# Refining a minibinder against a YdeN-like protein

Target, a YdeN-like protein: MNVFIFHGTMGSPEGNWFPWLKQQLTNQGIKVYVPRFPTPEGQSLESWLKVFEPYQKCVNQDSVFVGHSMGSGFFLRLLEERTNPIKAAILAAPFDGFIGEEPYDTLNKSFIDHPFNWEKIKKNCPKFTVVAGDDDPYVALKFSQSVADGLGVKLNLIKGGKHLGETLRKFPEVLVEIKLLKENNN

Starting binder: MSTYLVKFILEDNKKPKSTIDSAEVDPGVPATIVLDGQTLTLTFESKSDKKVKVKQAGDPSVEVKPGKTVEFKLDDGKKLLVTVVPND

This is the structural model for those sequences.
Amino acid sequence: MNVFIFHGTMGSPEGNWFPWLKQQLTNQGIKVYVPRFPTPEGQSLESWLKVFEPYQKCVNQDSVFVGHSMGSGFFLRLLEERTNPIKAAILAAPFDGFIGEEPYDTLNKSFIDHPFNWEKIKKNCPKFTVVAGDDDPYVALKFSQSVADGLGVKLNLIKGGKHLGETLRKFPEVLVEIKLLKENNN
Amino acid sequence: MSTYLVKFILEDNKKPKSTIDSAEVDPGVPATIVLDGQTLTLTFESKSDKKVKVKQAGDPSVEVKPGKTVEFKLDDGKKLLVTVVPND
């Protein structure tokens, strides 16, 4: 099993809870990839696809995707175009449309200016977990609910979770989900 | 000293959303969580490498394999889902 962590707009591999999660998973013998996407300078779906290209050979049926914000939206675009499924995906504070916040709407345009193909996405991943703060100051709850509805799963709320970003240095709920996926393999 | 990592999900059959939380708990020590304004007290005792005794206050104890979900029925059509893993 390997895990890919996808940061969002204006994010980085060193941000939020990503270093903590990487360390926890590495301590369990799990391979972890945290690609560095260009943001805010040079951000587009095309530029992020180019960065991800060399990682594609590491993606297989035992891969787990973990995304925050637009990092989730990016890997949904990856799943649209795959021919072989991954194991599972975990989406933190995802959205599927323009959230009404600049500069984010401009930076995110190429990821969300056309609908997600939920049928293709679900063909390429059998298990989704969607998590959002109930008081997110950027992503109105309806956007994360729309993603959960498209994936056919319940939305899981973290009370006071906000954007599940810089205020959160640990994310135990995500770690538990990944540990459960590892236990089911054995 | 090993702890447990515990995931809590509060489901309401009247809502399309769930509330999720987590805690790191010491075996045998009562843990208190607050989910959607409801205070819940649980204890997690190691019975063996393959069994954890889960006690939610006011309910019978349940023994589960680590990684399996136990369900507690609550008032008003709500239920608590509890999943326990070793924090190693």

All structures and binding outcomes here are computed rather than measured.

## Round 1: Asp21Val/Asn87Val

Problem: The binder's Asp21, in strand 2, sits near the like-charged target Glu173, while its loop residue Asn87 grazes target Gln24 and Lys179. What happens to affinity with Asp21Val/Asn87Val?

Solution: Predicted affinity holds steady, so the starting binder remains the working design. Val21 removes the repulsion but hardly reaches Glu173, and Val87 makes no lasting contact.

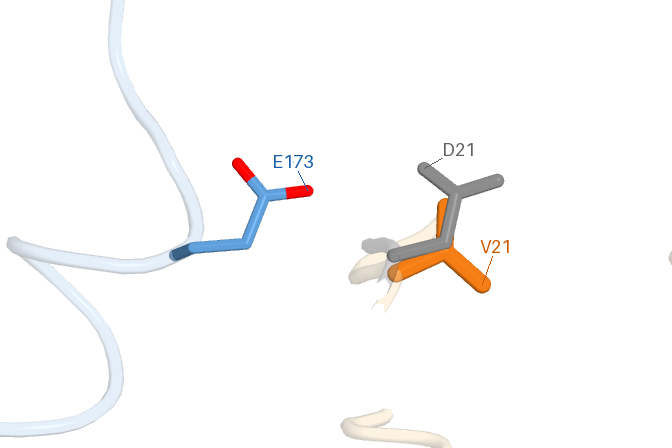
Asp21Val beside target Glu173, with the old side chain gray, the new one orange and the target blue. The close-ups each come from a single predicted structure, whose polar contacts are dashed; the text goes by what most predictions agree on, which may be fewer bonds.

## Round 2: Asp36Glu/Val85Thr

Problem: The binder's loop residue Asp36 forms a salt bridge with target Lys159, and its Val85, in strand 8, rests against target Lys179 and Leu180. Should you prioritize Asp36Glu/Val85Thr?

Solution: No, predicted binding falls sharply, and both swaps are dropped. No reliable bound arrangement emerges. Threonine's hydroxyl may suit the greasy patch poorly, but either swap could be responsible.

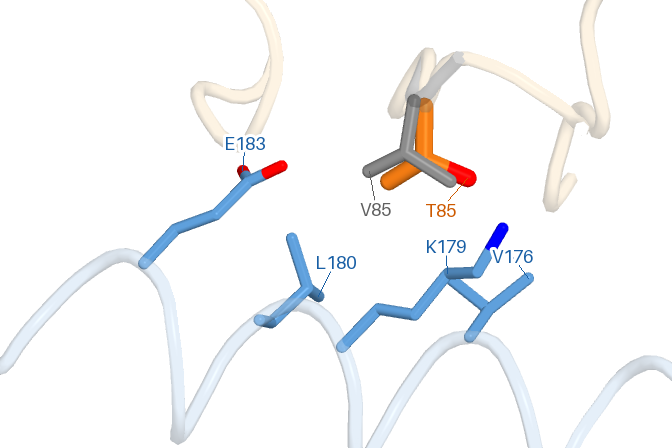
Val85Thr with target Val176, Lys179, Leu180 and Glu183.

## Round 3: Lys17Ser

Problem: The binder's loop residue Lys17 lies against target Leu141, Gln145, Leu155 and Leu157, hydrogen bonding to Gln145. Does Lys17Ser leave affinity intact?

Solution: Predicted affinity actually increases greatly, and the swap joins the working design. Ser17 keeps only the Leu155 and Leu157 contacts. A small, neutral residue probably avoids the cost of holding a long, charged chain among leucines.

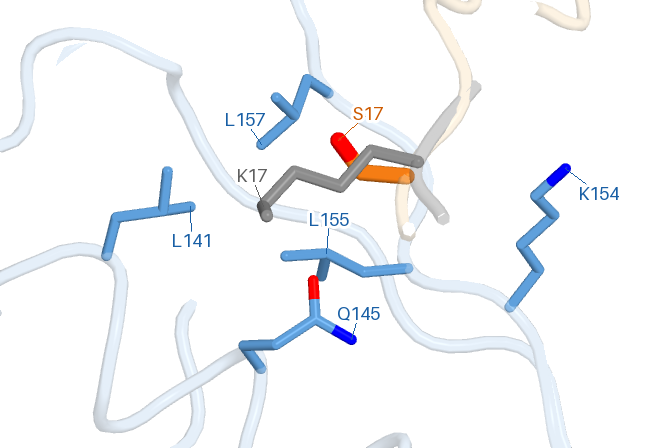
Lys17Ser with target Leu141, Gln145, Leu155 and Leu157.

## Round 4: Asp59Lys

Problem: Asp59, in a binder loop, has no lasting contact with the target. Would the Asp59Lys variant bind less well than the working design?

Solution: No, it is predicted to bind about as well, and Asp59 stays. Lysine also finds no partner, which probably explains why reversing the charge matters little.

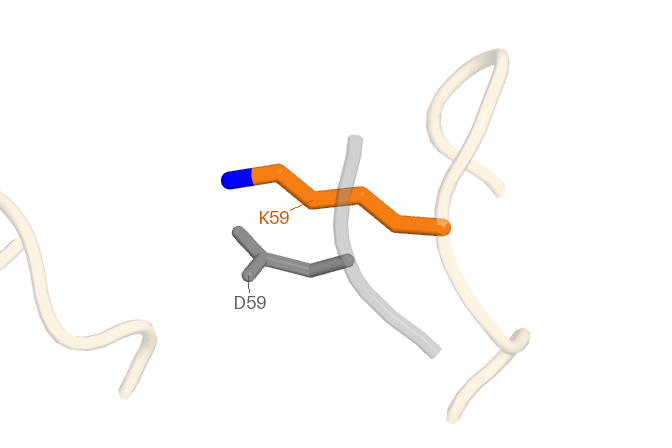
Asp59Lys, with no target residue near enough to draw.

## Round 5: Pro66Val/Thr83Ser

Problem: The binder's loop residue Pro66 brushes target Glu183, and its Thr83, in strand 8, leans on target Leu180. What does Pro66Val/Thr83Ser do to affinity?

Solution: Predicted affinity rises, and both swaps carry forward. Ser83 still meets Leu180, while Val66 has no stable contact in this model.

Elsewhere, binder Lys68 hydrogen bonds to target Asn184, the binder's Lys15 backbone bonds to target Lys154, and binder Val85 reaches target Val176. Binder Thr19 and Asp36 release target Lys159. A subtle repositioning may explain the gain, though neither swap can be credited alone.

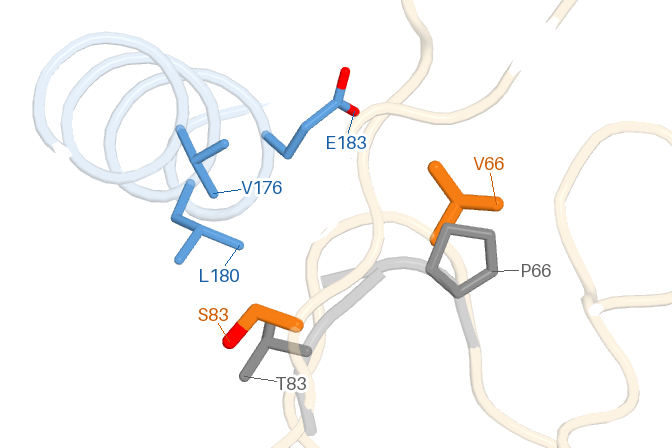
Pro66Val/Thr83Ser with target Val176, Leu180 and Glu183.

## Round 6: Ile20Leu

Problem: Binder Ile20, in strand 2, pairs its backbone with target Leu157 and nestles against target Asn156, Ile158 and Glu173. Does Ile20Leu deserve priority?

Solution: Not particularly; predicted binding is essentially unchanged, so Ile20 stays. Leucine preserves those contacts and adds target Val131, suggesting that either hydrophobic shape fits.

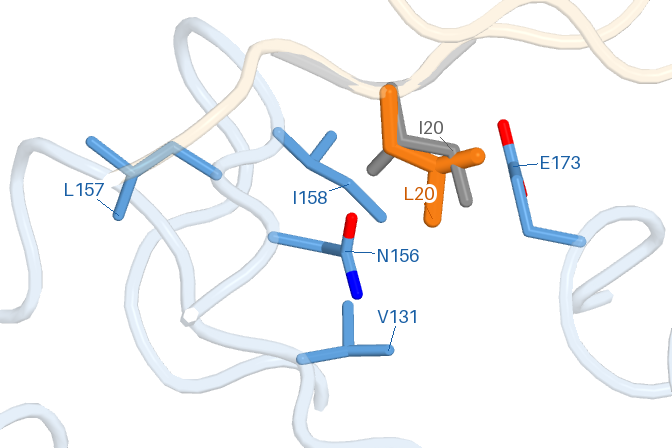
Ile20Leu with target Val131, Asn156, Leu157, Ile158 and Glu173.

## Round 7: Ser22Val

Problem: Binder Ser22, in strand 2, hydrogen bonds to target Glu173 through both backbone and side chain. Does affinity stay the same with Ser22Val?

Solution: No, predicted affinity increases, and Val22 enters the working design. It gives up the hydrogen bonds and sits against target Pro172, Glu173 and Val176. Covering this largely nonpolar helix surface is probably worth more than polar bonds that compete with water.

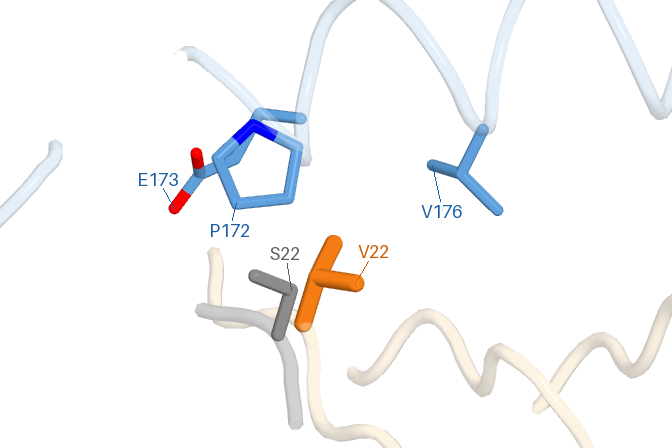
Ser22Val with target Pro172, Glu173 and Val176.

## Round 8: Glu11His/Pro86Lys

Problem: Binder Glu11, in strand 1, skims target Lys154, and binder Pro86, in strand 8, just reaches target Lys179 and Glu183. Would Glu11His/Pro86Lys weaken binding?

Solution: No, modelled binding is about the same, and neither swap is kept. His11 settles against Lys154 and the Lys86 backbone hydrogen bonds to Lys179, without evident benefit.

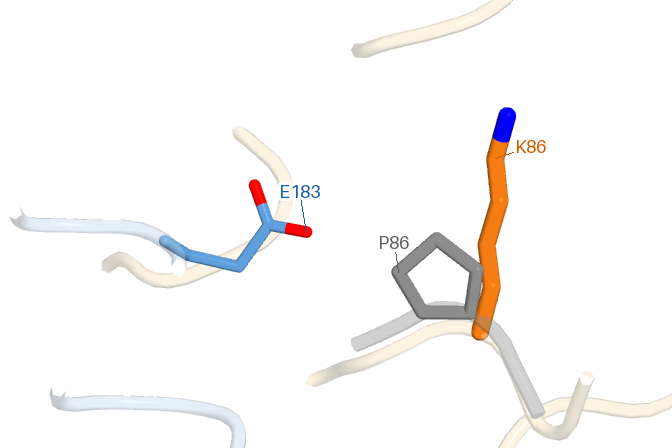
Pro86Lys with target Glu183.

## Round 9: Asp21Arg/Pro86Asp

Problem: Binder Asp21 still faces the negative charge of target Glu173, and binder Pro86 grazes target Lys179 and Glu183. How does affinity respond to Asp21Arg/Pro86Asp?

Solution: Computed affinity holds steady, and the pair is set aside. Arg21 only brushes Glu173, while the Asp86 backbone bonds to Lys179. Together with round 1, this suggests that the repulsion at binder position 21 costs little.

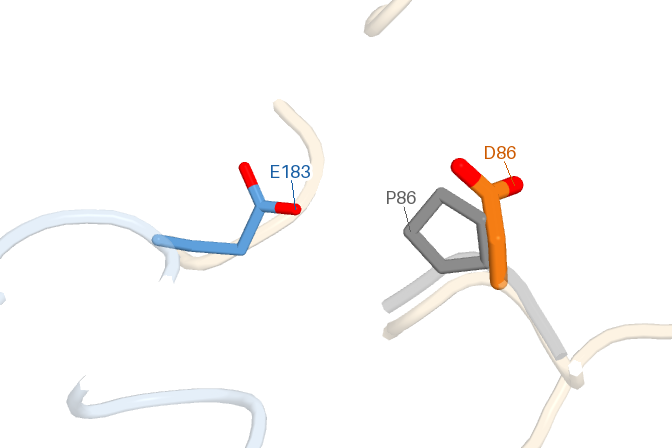
Pro86Asp with target Glu183.

## Round 10: Thr19Glu

Problem: Binder Thr19, in strand 2, rests against target Lys159. Should Thr19Glu be high on your list to make?

Solution: There is no particular reason; predicted binding hardly moves, and Thr19 remains. Glu19 makes only glancing contact with target Leu157 and Lys159, forming no salt bridge despite the nearby opposite charge.

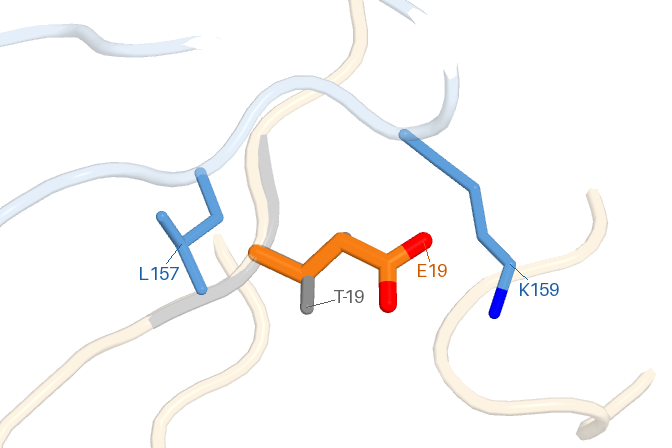
Thr19Glu with target Leu157 and Lys159.

## Round 11: Ser18Asn

Problem: Binder Ser18, in strand 2, shares backbone hydrogen bonds with target Leu155 and Leu157. Does Ser18Asn leave affinity intact?

Solution: Yes, predicted affinity is intact, and Ser18 stays. Asparagine keeps the pairing and adds hydrogen bonds to target Lys154 and Asn156, which may merely replace bonds to water.

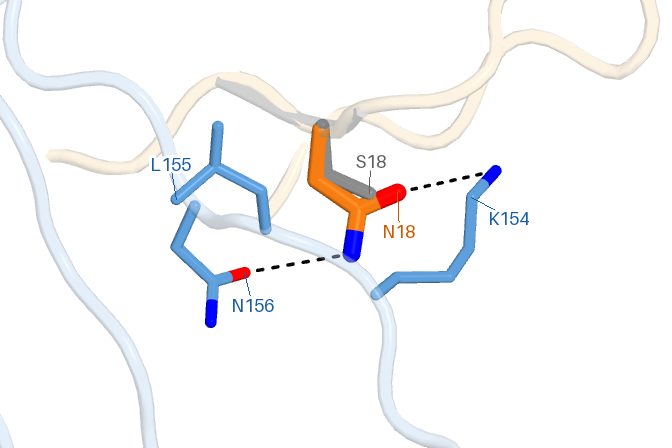
Ser18Asn with target Lys154, Leu155 and Asn156.

## Round 12: Asp12Tyr/Asp88His

Problem: Binder Asp12, in strand 1, scarcely meets target Lys154. The binder's terminal Asp88 makes a backbone hydrogen bond to target Gln28 and a salt bridge with target Lys179. Would the Asp12Tyr/Asp88His variant bind less well?

Solution: No, it is expected to bind about as well, and is not adopted. Tyr12 remains peripheral. His88 loses the salt bridge but bonds through its backbone to both Gln28 and Lys179, which may compensate.

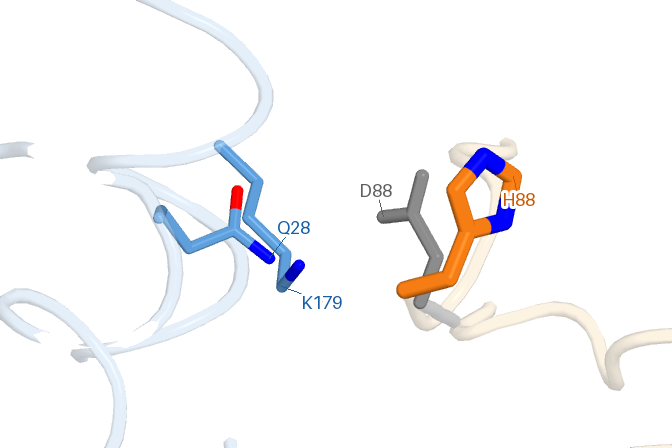
Asp88His with target Gln28 and Lys179.

## Round 13: Asp88Tyr

Problem: Binder Asp88 still bonds to target Gln28 and Lys179. What happens to affinity when Asp88Tyr is introduced?

Solution: Predicted affinity stays level, and Asp88 is retained. Tyrosine loses both bonds and simply lies against Gln28, so these terminal interactions probably contribute little.

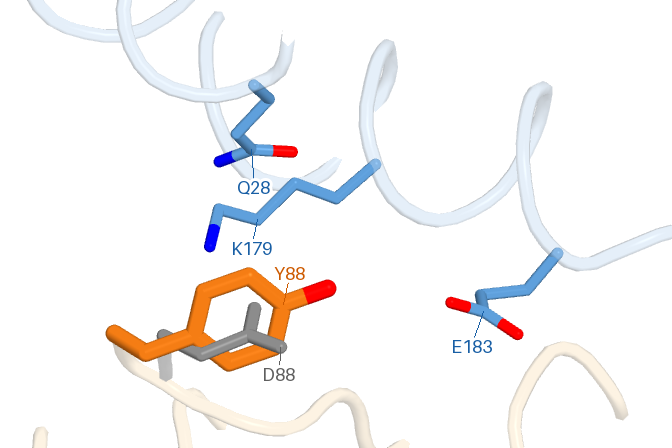
Asp88Tyr with target Gln28, Lys179 and Glu183.

## Round 14: Val85Tyr

Problem: Binder Val85 presses on the target helix at Lys179 and Leu180. Should you prioritize Val85Tyr?

Solution: No, predicted binding falls steeply, and Val85 stays. Tyrosine touches the same residues, but binder Lys7, Val66 and Gly67 lose their respective contacts with target Leu180, Glu183 and Asn184. The bulky ring may prop the binder away from the helix.

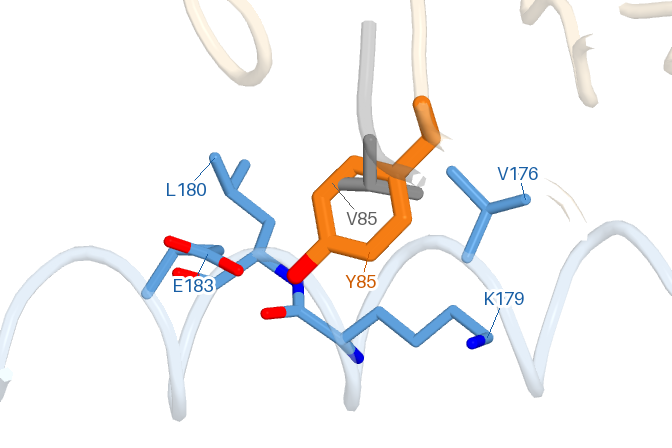
Val85Tyr with target Val176, Lys179, Leu180 and Glu183.

## Round 15: Val22Leu

Problem: Binder Val22 covers target Pro172, Glu173 and Val176. Does Val22Leu preserve affinity?

Solution: No, predicted affinity drops, and Val22 stays. Leucine meets the same patch, but binder Leu5, Lys7 and Ile20 slip off target Lys179, Val176 and Glu173, respectively. Its extra length probably crowds a space that valine fits.

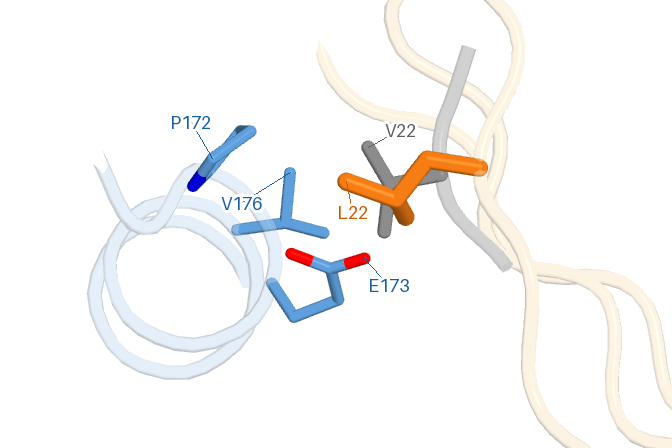
Val22Leu with target Pro172, Glu173 and Val176.

## Round 16: Pro16Gly/Ser18Thr

Problem: The binder's loop residue Pro16 leans on target Gln145, and its Ser18 pairs with the target backbone at Leu155 and Leu157. Would the Pro16Gly/Ser18Thr variant bind less well?

Solution: No, predicted binding is similar, and the working design stands. Gly16 loses contact, and Thr18 pairs only with Leu157. Binder Lys15 and Ser17 also disengage, perhaps offset by a new salt bridge from binder Glu11 to target Lys154.

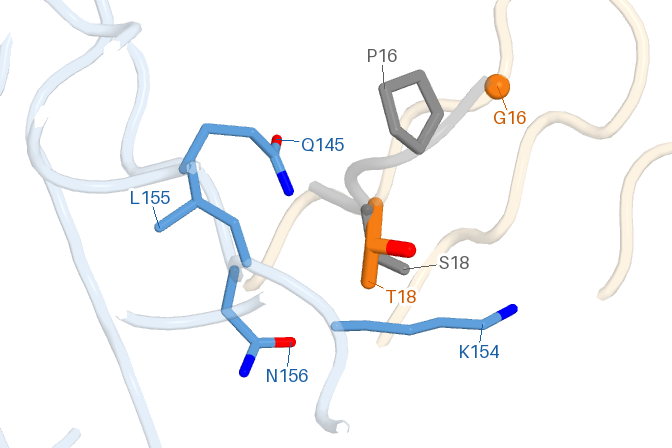
Pro16Gly/Ser18Thr with target Gln145, Lys154, Leu155 and Asn156.

## What this target wants from a binder

The best design carries Lys17Ser/Ser22Val/Pro66Val/Thr83Ser. It has a confidently modelled interface and is predicted to bind far better than the start.

Final binder: MSTYLVKFILEDNKKPSSTIDVAEVDPGVPATIVLDGQTLTLTFESKSDKKVKVKQAGDPSVEVKVGKTVEFKLDDGKKLLVSVVPND

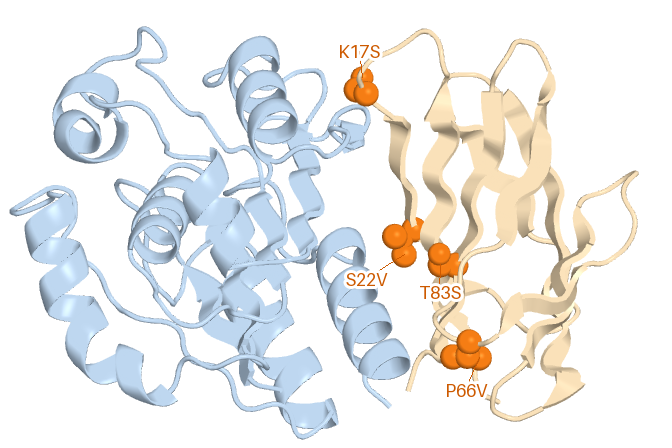
The final complex, with the target pale blue, the binder pale orange and the swapped side chains as orange spheres.

The predictions favor a binder that grips two surfaces. Along the target's Leu155 to Lys159 stretch, binder positions 18 and 20 supply backbone pairing, with serine or asparagine at 18 and isoleucine or leucine at 20. At binder position 17, small, neutral serine is strongly preferred to lysine.

Against the target helix from Pro172 to Asn184, the predictions favor compact, nonpolar valines at binder positions 22 and 85. Binder Leu5 and Lys7 add packing, and Lys7 forms a salt bridge with target Glu177, though neither position is varied here. The binder's Val66 and Ser83 are supported only as a pair.

The predictions argue against extra bulk at binder positions 22 and 85 and, less certainly, polarity at 85. They offer little reward for changing charges or adding hydrogen bonds around the rim.